Interviewer: An aspartate stands out at this site, a charged residue on an otherwise largely greasy stretch of helix. It belongs to our target, a gene transfer agent family protein from Rhodobacterales, which is paired here with a 65-residue minibinder.

The target sequence is: MPITADAPAGGTLEQLGGEGRPLVLRNGEIERFERQHGLGIFAMLDQLLGRGEPQARHCRDLLALGLVGGGLNDKSADKLIDDLPPSENHRIRSMAQDLLLAAFIPPDAGKKKADDLVGSSAPSVRTSTKRKLKSKAPSAQA

The starting binder is: SELSPAQKPYHKERFKAIYKILSELFPDRQYVKNALAGYLRRLMRKEGVSEEEIEEMLKEIFKDN

Predicted complex (target, then binder):
Amino acid sequence: MPITADAPAGGTLEQLGGEGRPLVLRNGEIERFERQHGLGIFAMLDQLLGRGEPQARHCRDLLALGLVGGGLNDKSADKLIDDLPPSENHRIRSMAQDLLLAAFIPPDAGKKKADDLVGSSAPSVRTSTKRKLKSKAPSAQA
Amino acid sequence: SELSPAQKPYHKERFKAIYKILSELFPDRQYVKNALAGYLRRLMRKEGVSEEEIEEMLKEIFKDN
């Protein structure tokens, strides 16, 4: 049965190796992907979104790196993904796409509605609302 | 619908935020919409949300670019 409550912030939760496993791509994992494959993450997004054809090995490595970001060591992550046969490649592509999309969601997205429900604790620092889209995450030169 | 009152707006706002970002990065918005719709459907089906409610969520996400 899926375990949906434990997906990490900016990540996903997927059934792999018989259990629900957290996957996260942070900047370190993204840099490793780009260095290892000589392929920019925005080009990878473009391939996944249907403008190109992603290579199975790239999708598999995004998942392995996501598992590392979620807490597995490199060898365990590689083995989990290597054990998946080619018949899983469609699912692997979907999981890789979701993982990369999750990494691009701003970390405070959706929290405005939760804050509205709490209402009376609205922060007195109104400038923080103006600054959410200007924080370093989307404009980092990494 | 299986979502609590806070979960539906939470997911919608998250997907609106990423839709805005991806729409600025990629000129073909239909591919962005397809990818995000697939992701939302996979998430919501795990929560037991009806296909009708999922489609309503998708309409709202893509309505307010």
């Amino acid at each position: 049965m899926p375990i949906t409550a434990d997906a990490p912030a900016g990540g996903t939760l997927e059934q792999l190796g018989g259990e629900g496993r957290p996957l996260v791509l942070r900047n370190g994992e993204i840099e490793r992907f780009e260095r290892q494959h000589g392929l920019g993450i925005f080009a990878m997004l473009d391939q996944l979104l249907g403008r190109g054809e992603p290579q199975a090995r790239h999708c598999r490595d995004l998942l392995a790196l996501g598992l590392v970001g979620g807490g597995l060591n490199d060898k365990s992550a590689d083995k989990l993904i290597d054990d998946l046969p080619p018949s899983e490649n469609h699912r692997i592509r979907s999981m890789a796409q979701d993982l990369l999309l999750a990494a691009f969601i701003p970390p405070d997205a959706g929290k405005k509605k939760a804050d509205d429900l709490v209402g009376s604790s609205a922060p007195s620092v109104r400038t923080s609302t103006k600054r959410k889209l200007k924080s370093k995450a989307p404009s980092a030169q990494a | 619908s299986e979502l609590s009152p806070a979960q539906k707006p939470y997911h919608k706002e998250r997907f609106k935020a990423i839709y805005k970002i991806l729409s600025e990065l990629f000129p073909d918005r239909q591919y962005v919409k397809n990818a995000l719709a697939g992701y939302l459907r996979r998430l919501m089906r795990k929560e037991g949300v009806s296909e009708e409610e999922i489609e309503e969520m998708l309409k709202e996400i893509f309505k307010d670019n």

How are the variants compared?

Designer: Each round sets one mutation against the incumbent, the best design so far. All structures and binding outcomes are predictions from a modeled interface, not measurements.

Interviewer: Take Y10T, in the binder's first helix. What happens?

Designer: Binder Tyr10 lies against target Gly110, in a loop. With threonine, predicted affinity decreases sharply, and the binder has no reliable placement. Glycine leaves the backbone exposed, and a flat ring probably covers it in a way a short, branched side chain cannot. Tyrosine stays.

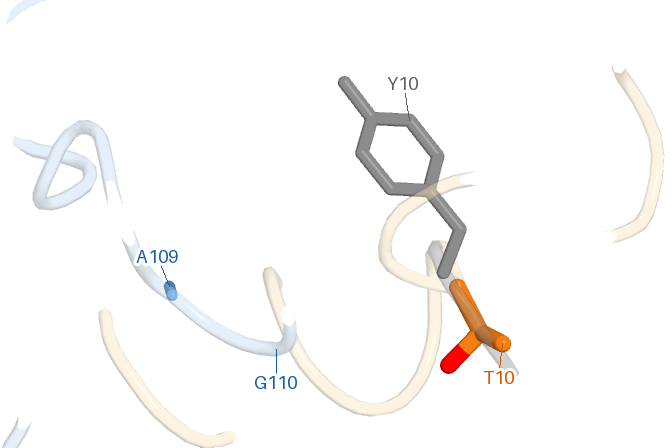
Y10T near target Ala109 and Gly110, with the old side chain gray, the new one orange and target residues blue. Dashes in these pictures mark polar contacts in a single prediction; the text goes by what most predictions agree on, which may be fewer bonds.

Interviewer: What about Y39E, in the second helix?

Designer: Binder Tyr39 rests on the target's Asp98, the aspartate you mention, and on Leu101 and Ala102. The mutation is computed to be highly unfavorable and is dropped. No dependable complex emerges, but glutamate would presumably remove the cover from a nonpolar patch and bring like charges together.

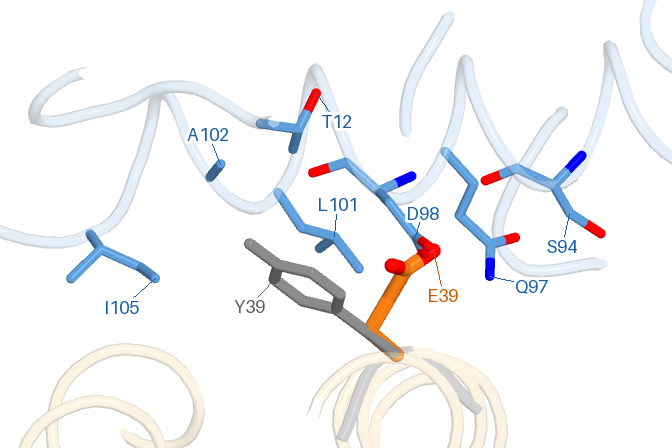
Y39E laid onto the earlier design's pose, with target Asp98, Leu101, Ala102 and Ile105.

Interviewer: How does V32M compare?

Designer: Binder Val32, in the second helix, only grazes target Leu49. Predicted binding is essentially unchanged, so valine remains. Methionine makes the same glancing contact, and its extra length apparently finds nothing more to hold.

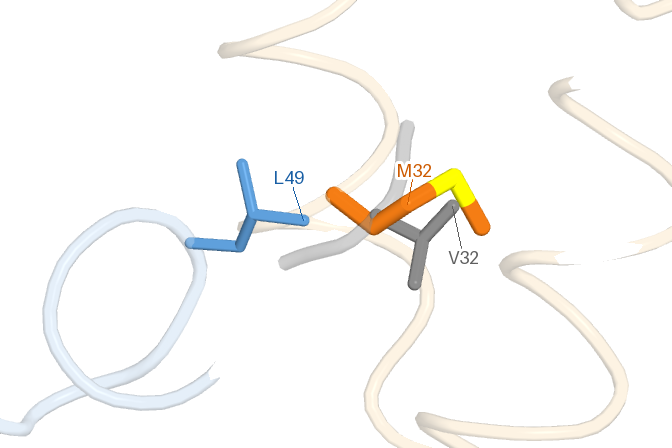
V32M beside target Leu49.

Interviewer: And R14L?

Designer: From the first helix, binder Arg14 leans on target Ile105 and Ala109. Leucine is predicted to diminish binding greatly, and the docking becomes uncertain. Nonpolar partners might seem to invite leucine, but arginine has a long hydrocarbon stem of its own, and that reach may be what matters. Arginine is retained.

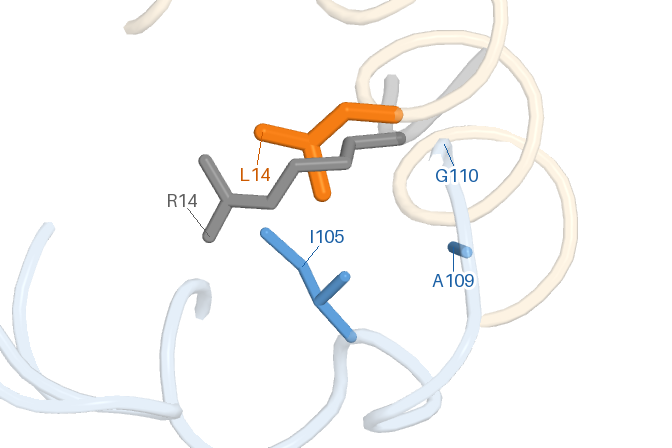
R14L laid onto the earlier design's pose, with target Ile105, Ala109 and Gly110.

Interviewer: What does E13D do next door?

Designer: Binder Glu13 sits against target Gly110 and Lys113. Predicted binding is much weaker with aspartate, so the incumbent holds. There is no trustworthy arrangement to inspect. Since the charge is preserved, the likely cause is the shorter side chain or aspartate's poorer fit in a helix.

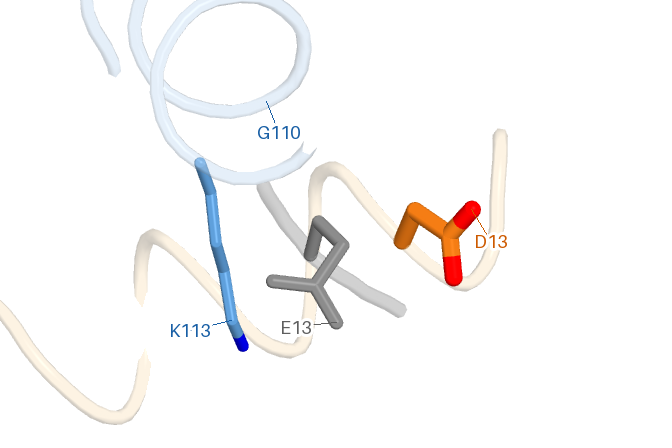
E13D with target Gly110 and Lys113.

Interviewer: Further along that helix, how does I18Y fare?

Designer: Binder Ile18 meets target Phe104 and Ile105, where the target's helix gives way to a loop. Predicted affinity decreases steeply, and tyrosine is rejected. The variant has no convincing bound position, possibly because the ring is too bulky for the space between the chains.

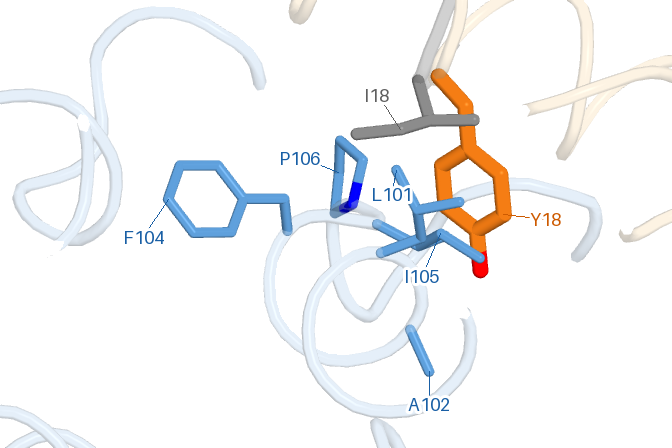
I18Y laid onto the earlier design's pose, with target Leu101, Phe104, Ile105 and Pro106.

Interviewer: What comes of E47K?

Designer: Binder Glu47, at the end of the second helix, has no lasting contact with the target. The mutation is predicted to boost binding, and this variant becomes the incumbent. Lys47 forms a salt bridge with target Asp6. Its binder neighbor Lys46 already pairs with target Glu14, so positive charge seems to suit this acidic region.

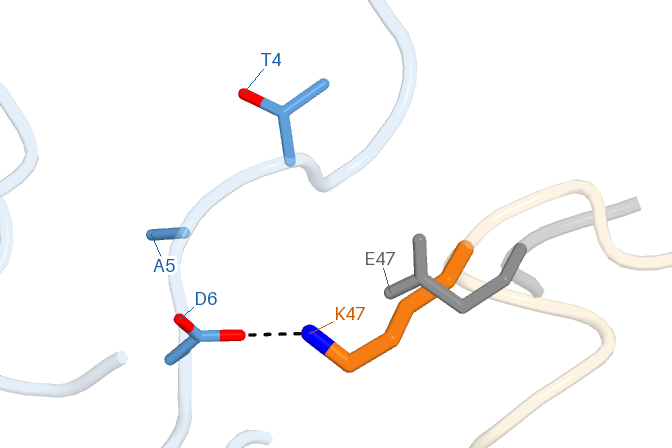
E47K near target Thr4, Ala5 and Asp6.

Interviewer: With that lysine in place, what does P27Y do?

Designer: Binder Pro27 lies in the loop between the helices, without a regular partner on the target. Predicted affinity stays about level, and proline is kept. Tyrosine finds no steady partner either, which suggests that a large ring adds little unless it has a surface to lie on.

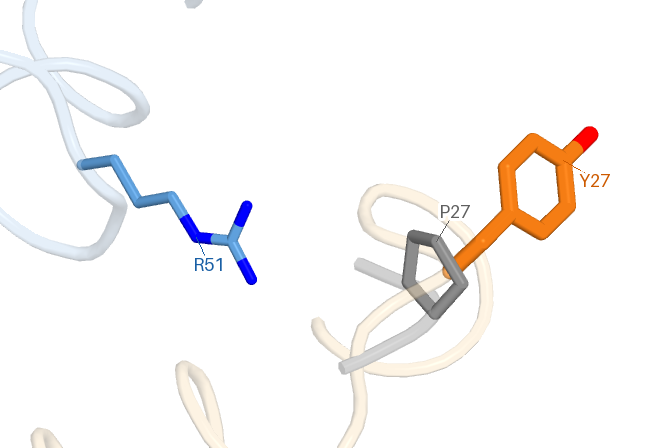
P27Y with target Arg51.

Interviewer: Back at binder position 18, what about I18G?

Designer: The incumbent still has isoleucine there, against target Phe104 and Ile105. Predicted affinity increases, so I18G is carried forward with E47K. Gly18 only brushes target Ile105, while binder Leu25 gains contact with target Phe104. Binder Arg14 loses target Ala109, and binder Ala17 loses target Pro106.

Glycine usually destabilizes a helix, but here removing bulk may let the helix settle differently against the target. Limited room would also account for the tyrosine result.

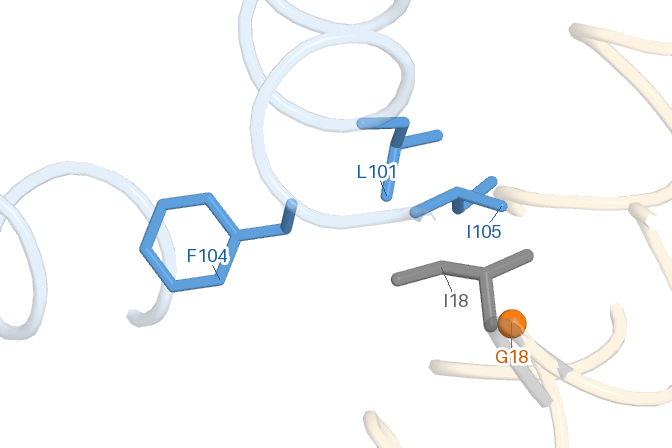
I18G with target Leu101, Phe104 and Ile105.

Interviewer: Where does G48E land?

Designer: Binder Gly48, in the loop after the second helix, makes no consistent target contact. Predicted binding is weaker, and glycine stays. Glutamate also has no stable partner, although binder Arg42 picks up packing against target Asp98. The contacts don't explain the loss; perhaps the turn needs glycine's backbone freedom.

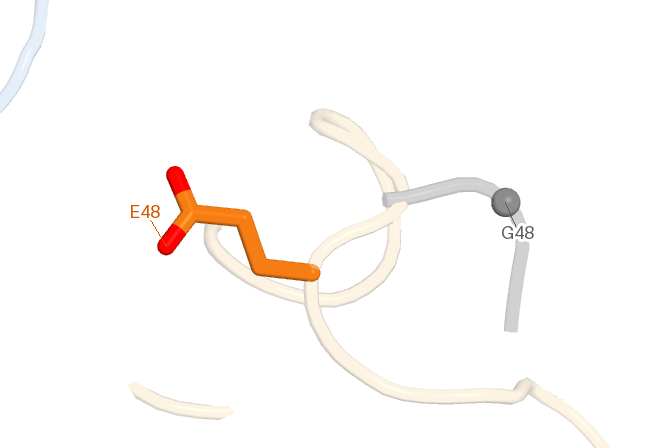
G48E with the old binder laid onto the new pose and no target residue near enough to draw.

Interviewer: And P9V, early in the first helix?

Designer: Binder Pro9 just reaches target Leu117. The mutation is computed to be roughly neutral and is not adopted. Valine does nestle against target Lys113, Ala114 and Leu117, but this stretch lies outside the main site, and covering it may be worth little.

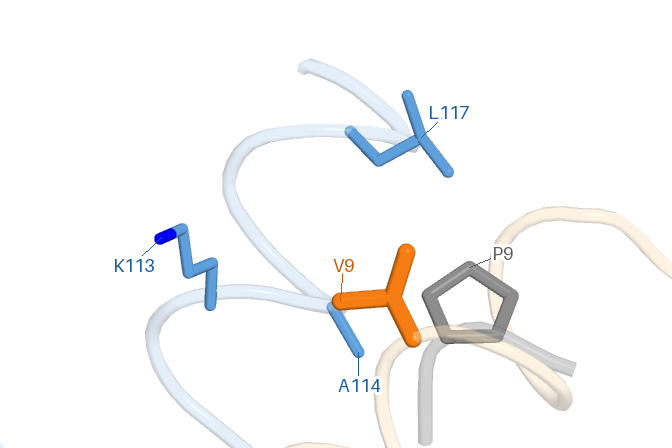
P9V with target Lys113, Ala114 and Leu117.

Interviewer: What is the prediction for Y39Q?

Designer: In the incumbent, binder Tyr39 covers target Asp98, Leu101, Ala102 and Ile105. Glutamine is predicted to diminish binding severely and is discarded. It stays against target Asp98 and hydrogen-bonds to that residue's backbone, but gives up the nonpolar partners. Binder Glu13 also loses target Lys113, and binder Arg42 loses target Ser94. A hydrogen bond appears to be poor compensation for the ring's packing.

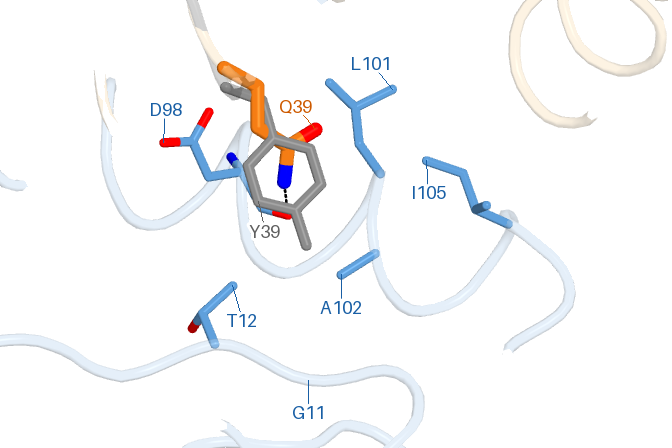
Y39Q with target Asp98, Leu101, Ala102 and Ile105.

Interviewer: How about Y39P?

Designer: This replaces the same binder tyrosine on the same patch. Predicted binding is far weaker, leaving the incumbent in place. Pro39 touches target Gln97 and Leu101. Elsewhere, binder Tyr31 gains hydrogen bonding to target Asp46, and binder Ala35 meets target Leu49. Proline lacks both an aromatic face and a backbone amide hydrogen, so those gains may reflect a distorted or shifted helix.

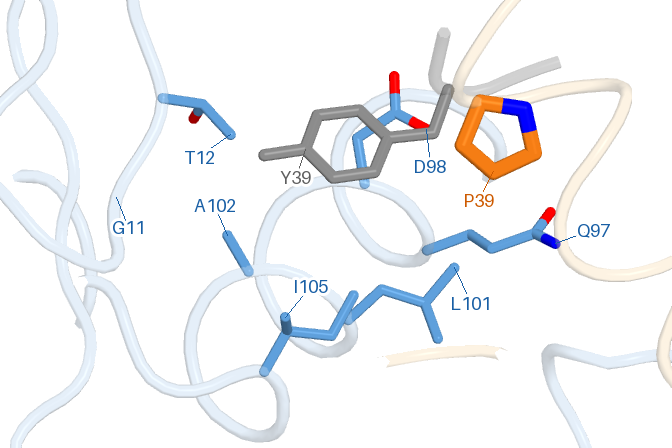
Y39P with target Gln97, Asp98, Leu101, Ala102 and Ile105.

Interviewer: And Y39F?

Designer: Again the starting point is binder Tyr39 on target Asp98, Leu101, Ala102 and Ile105. Predicted affinity is about the same, so tyrosine remains. Phenylalanine keeps target Asp98, Leu101 and Ala102 and trades Ile105 for Thr12. Taken with glutamate, glutamine and proline, this suggests that the aromatic ring does the work and the hydroxyl is dispensable.

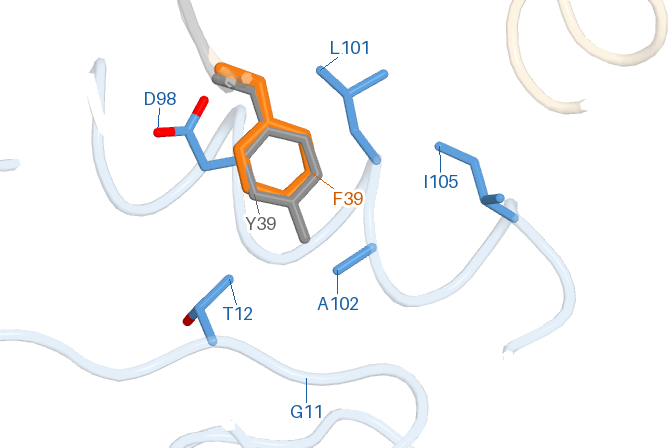
Y39F with target Thr12, Asp98, Leu101, Ala102 and Ile105.

Interviewer: A helical turn away, what does L36W do?

Designer: Binder Leu36 is in light contact with target Leu101 and Ile105. Tryptophan is computed to be strongly unfavorable, and leucine stays. The new ring presses more fully on both residues, and binder Arg14 regains target Ala109, so contacts alone don't account for the result. The bulk may strain the binder's own packing or its seating on the target.

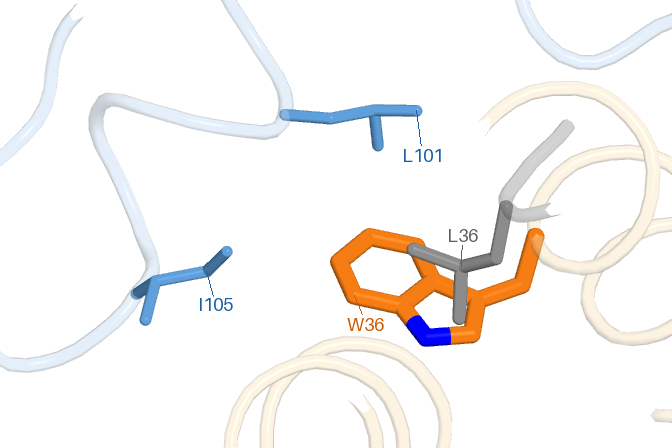
L36W with target Leu101 and Ile105.

Interviewer: What happens with Y31A?

Designer: Binder Tyr31, near the start of the second helix, lies across target Leu49, Gly50 and Arg51. Predicted binding is stronger, and the alanine variant takes over as incumbent. Ala31 keeps only target Leu49. Losing contacts doesn't itself explain a gain, but alanine favors helices, and the ring may have fitted awkwardly against the target's loop.

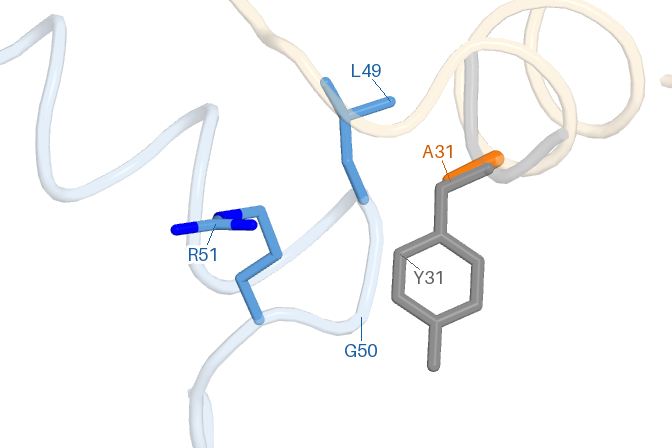
Y31A with target Leu49, Gly50 and Arg51.

Interviewer: Which design ranks highest overall?

Designer: The one carrying I18G+Y31A+E47K. Its predicted binding is far stronger than the starting binder's, and its interface is modeled with confidence.

Its sequence is: SELSPAQKPYHKERFKAGYKILSELFPDRQAVKNALAGYLRRLMRKKGVSEEEIEEMLKEIFKDN

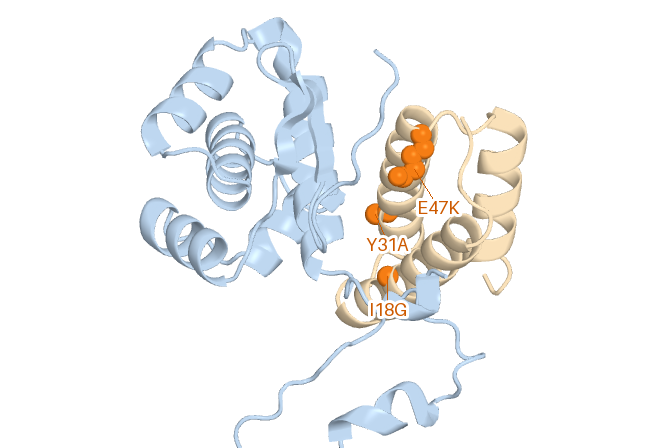
The whole final complex, with the target pale blue, the binder pale orange and the side chains that differ from the start as orange spheres.

Interviewer: So what does this target want from a binder?

Designer: The predictions favor a nonpolar center with matched charges alongside. An aromatic ring at binder position 39, either tyrosine or phenylalanine, covers target Asp98, Leu101 and Ala102, with the moderately sized binder Leu36 beside it. Positive side chains on that helix meet the target's acids: binder Arg42 pairs with target Asp98, binder Lys46 with target Glu14, and binder Lys47 with target Asp6. Of those pairings, only the last is isolated by a mutation.

Along the target loop from Ile105 to Gly110, the predictions favor the binder's long Tyr10, Glu13 and Arg14, with the tyrosine also hydrogen-bonding to the backbone of target Pro107. Binder Ile21, Leu22, Leu25 and Phe26 extend the modeled nonpolar surface over target Pro106, Phe104, Phe42, Leu45 and Leu49, though no round varies them. Small residues are preferred at binder positions 18 and 31, and glycine over glutamate at 48.

The predictions argue against shortening binder residues 10, 13 and 14, removing the aromatic ring at 39, or putting a large ring at 18 or 36. They favor side chains sized to the available space, even where that means touching less of the target.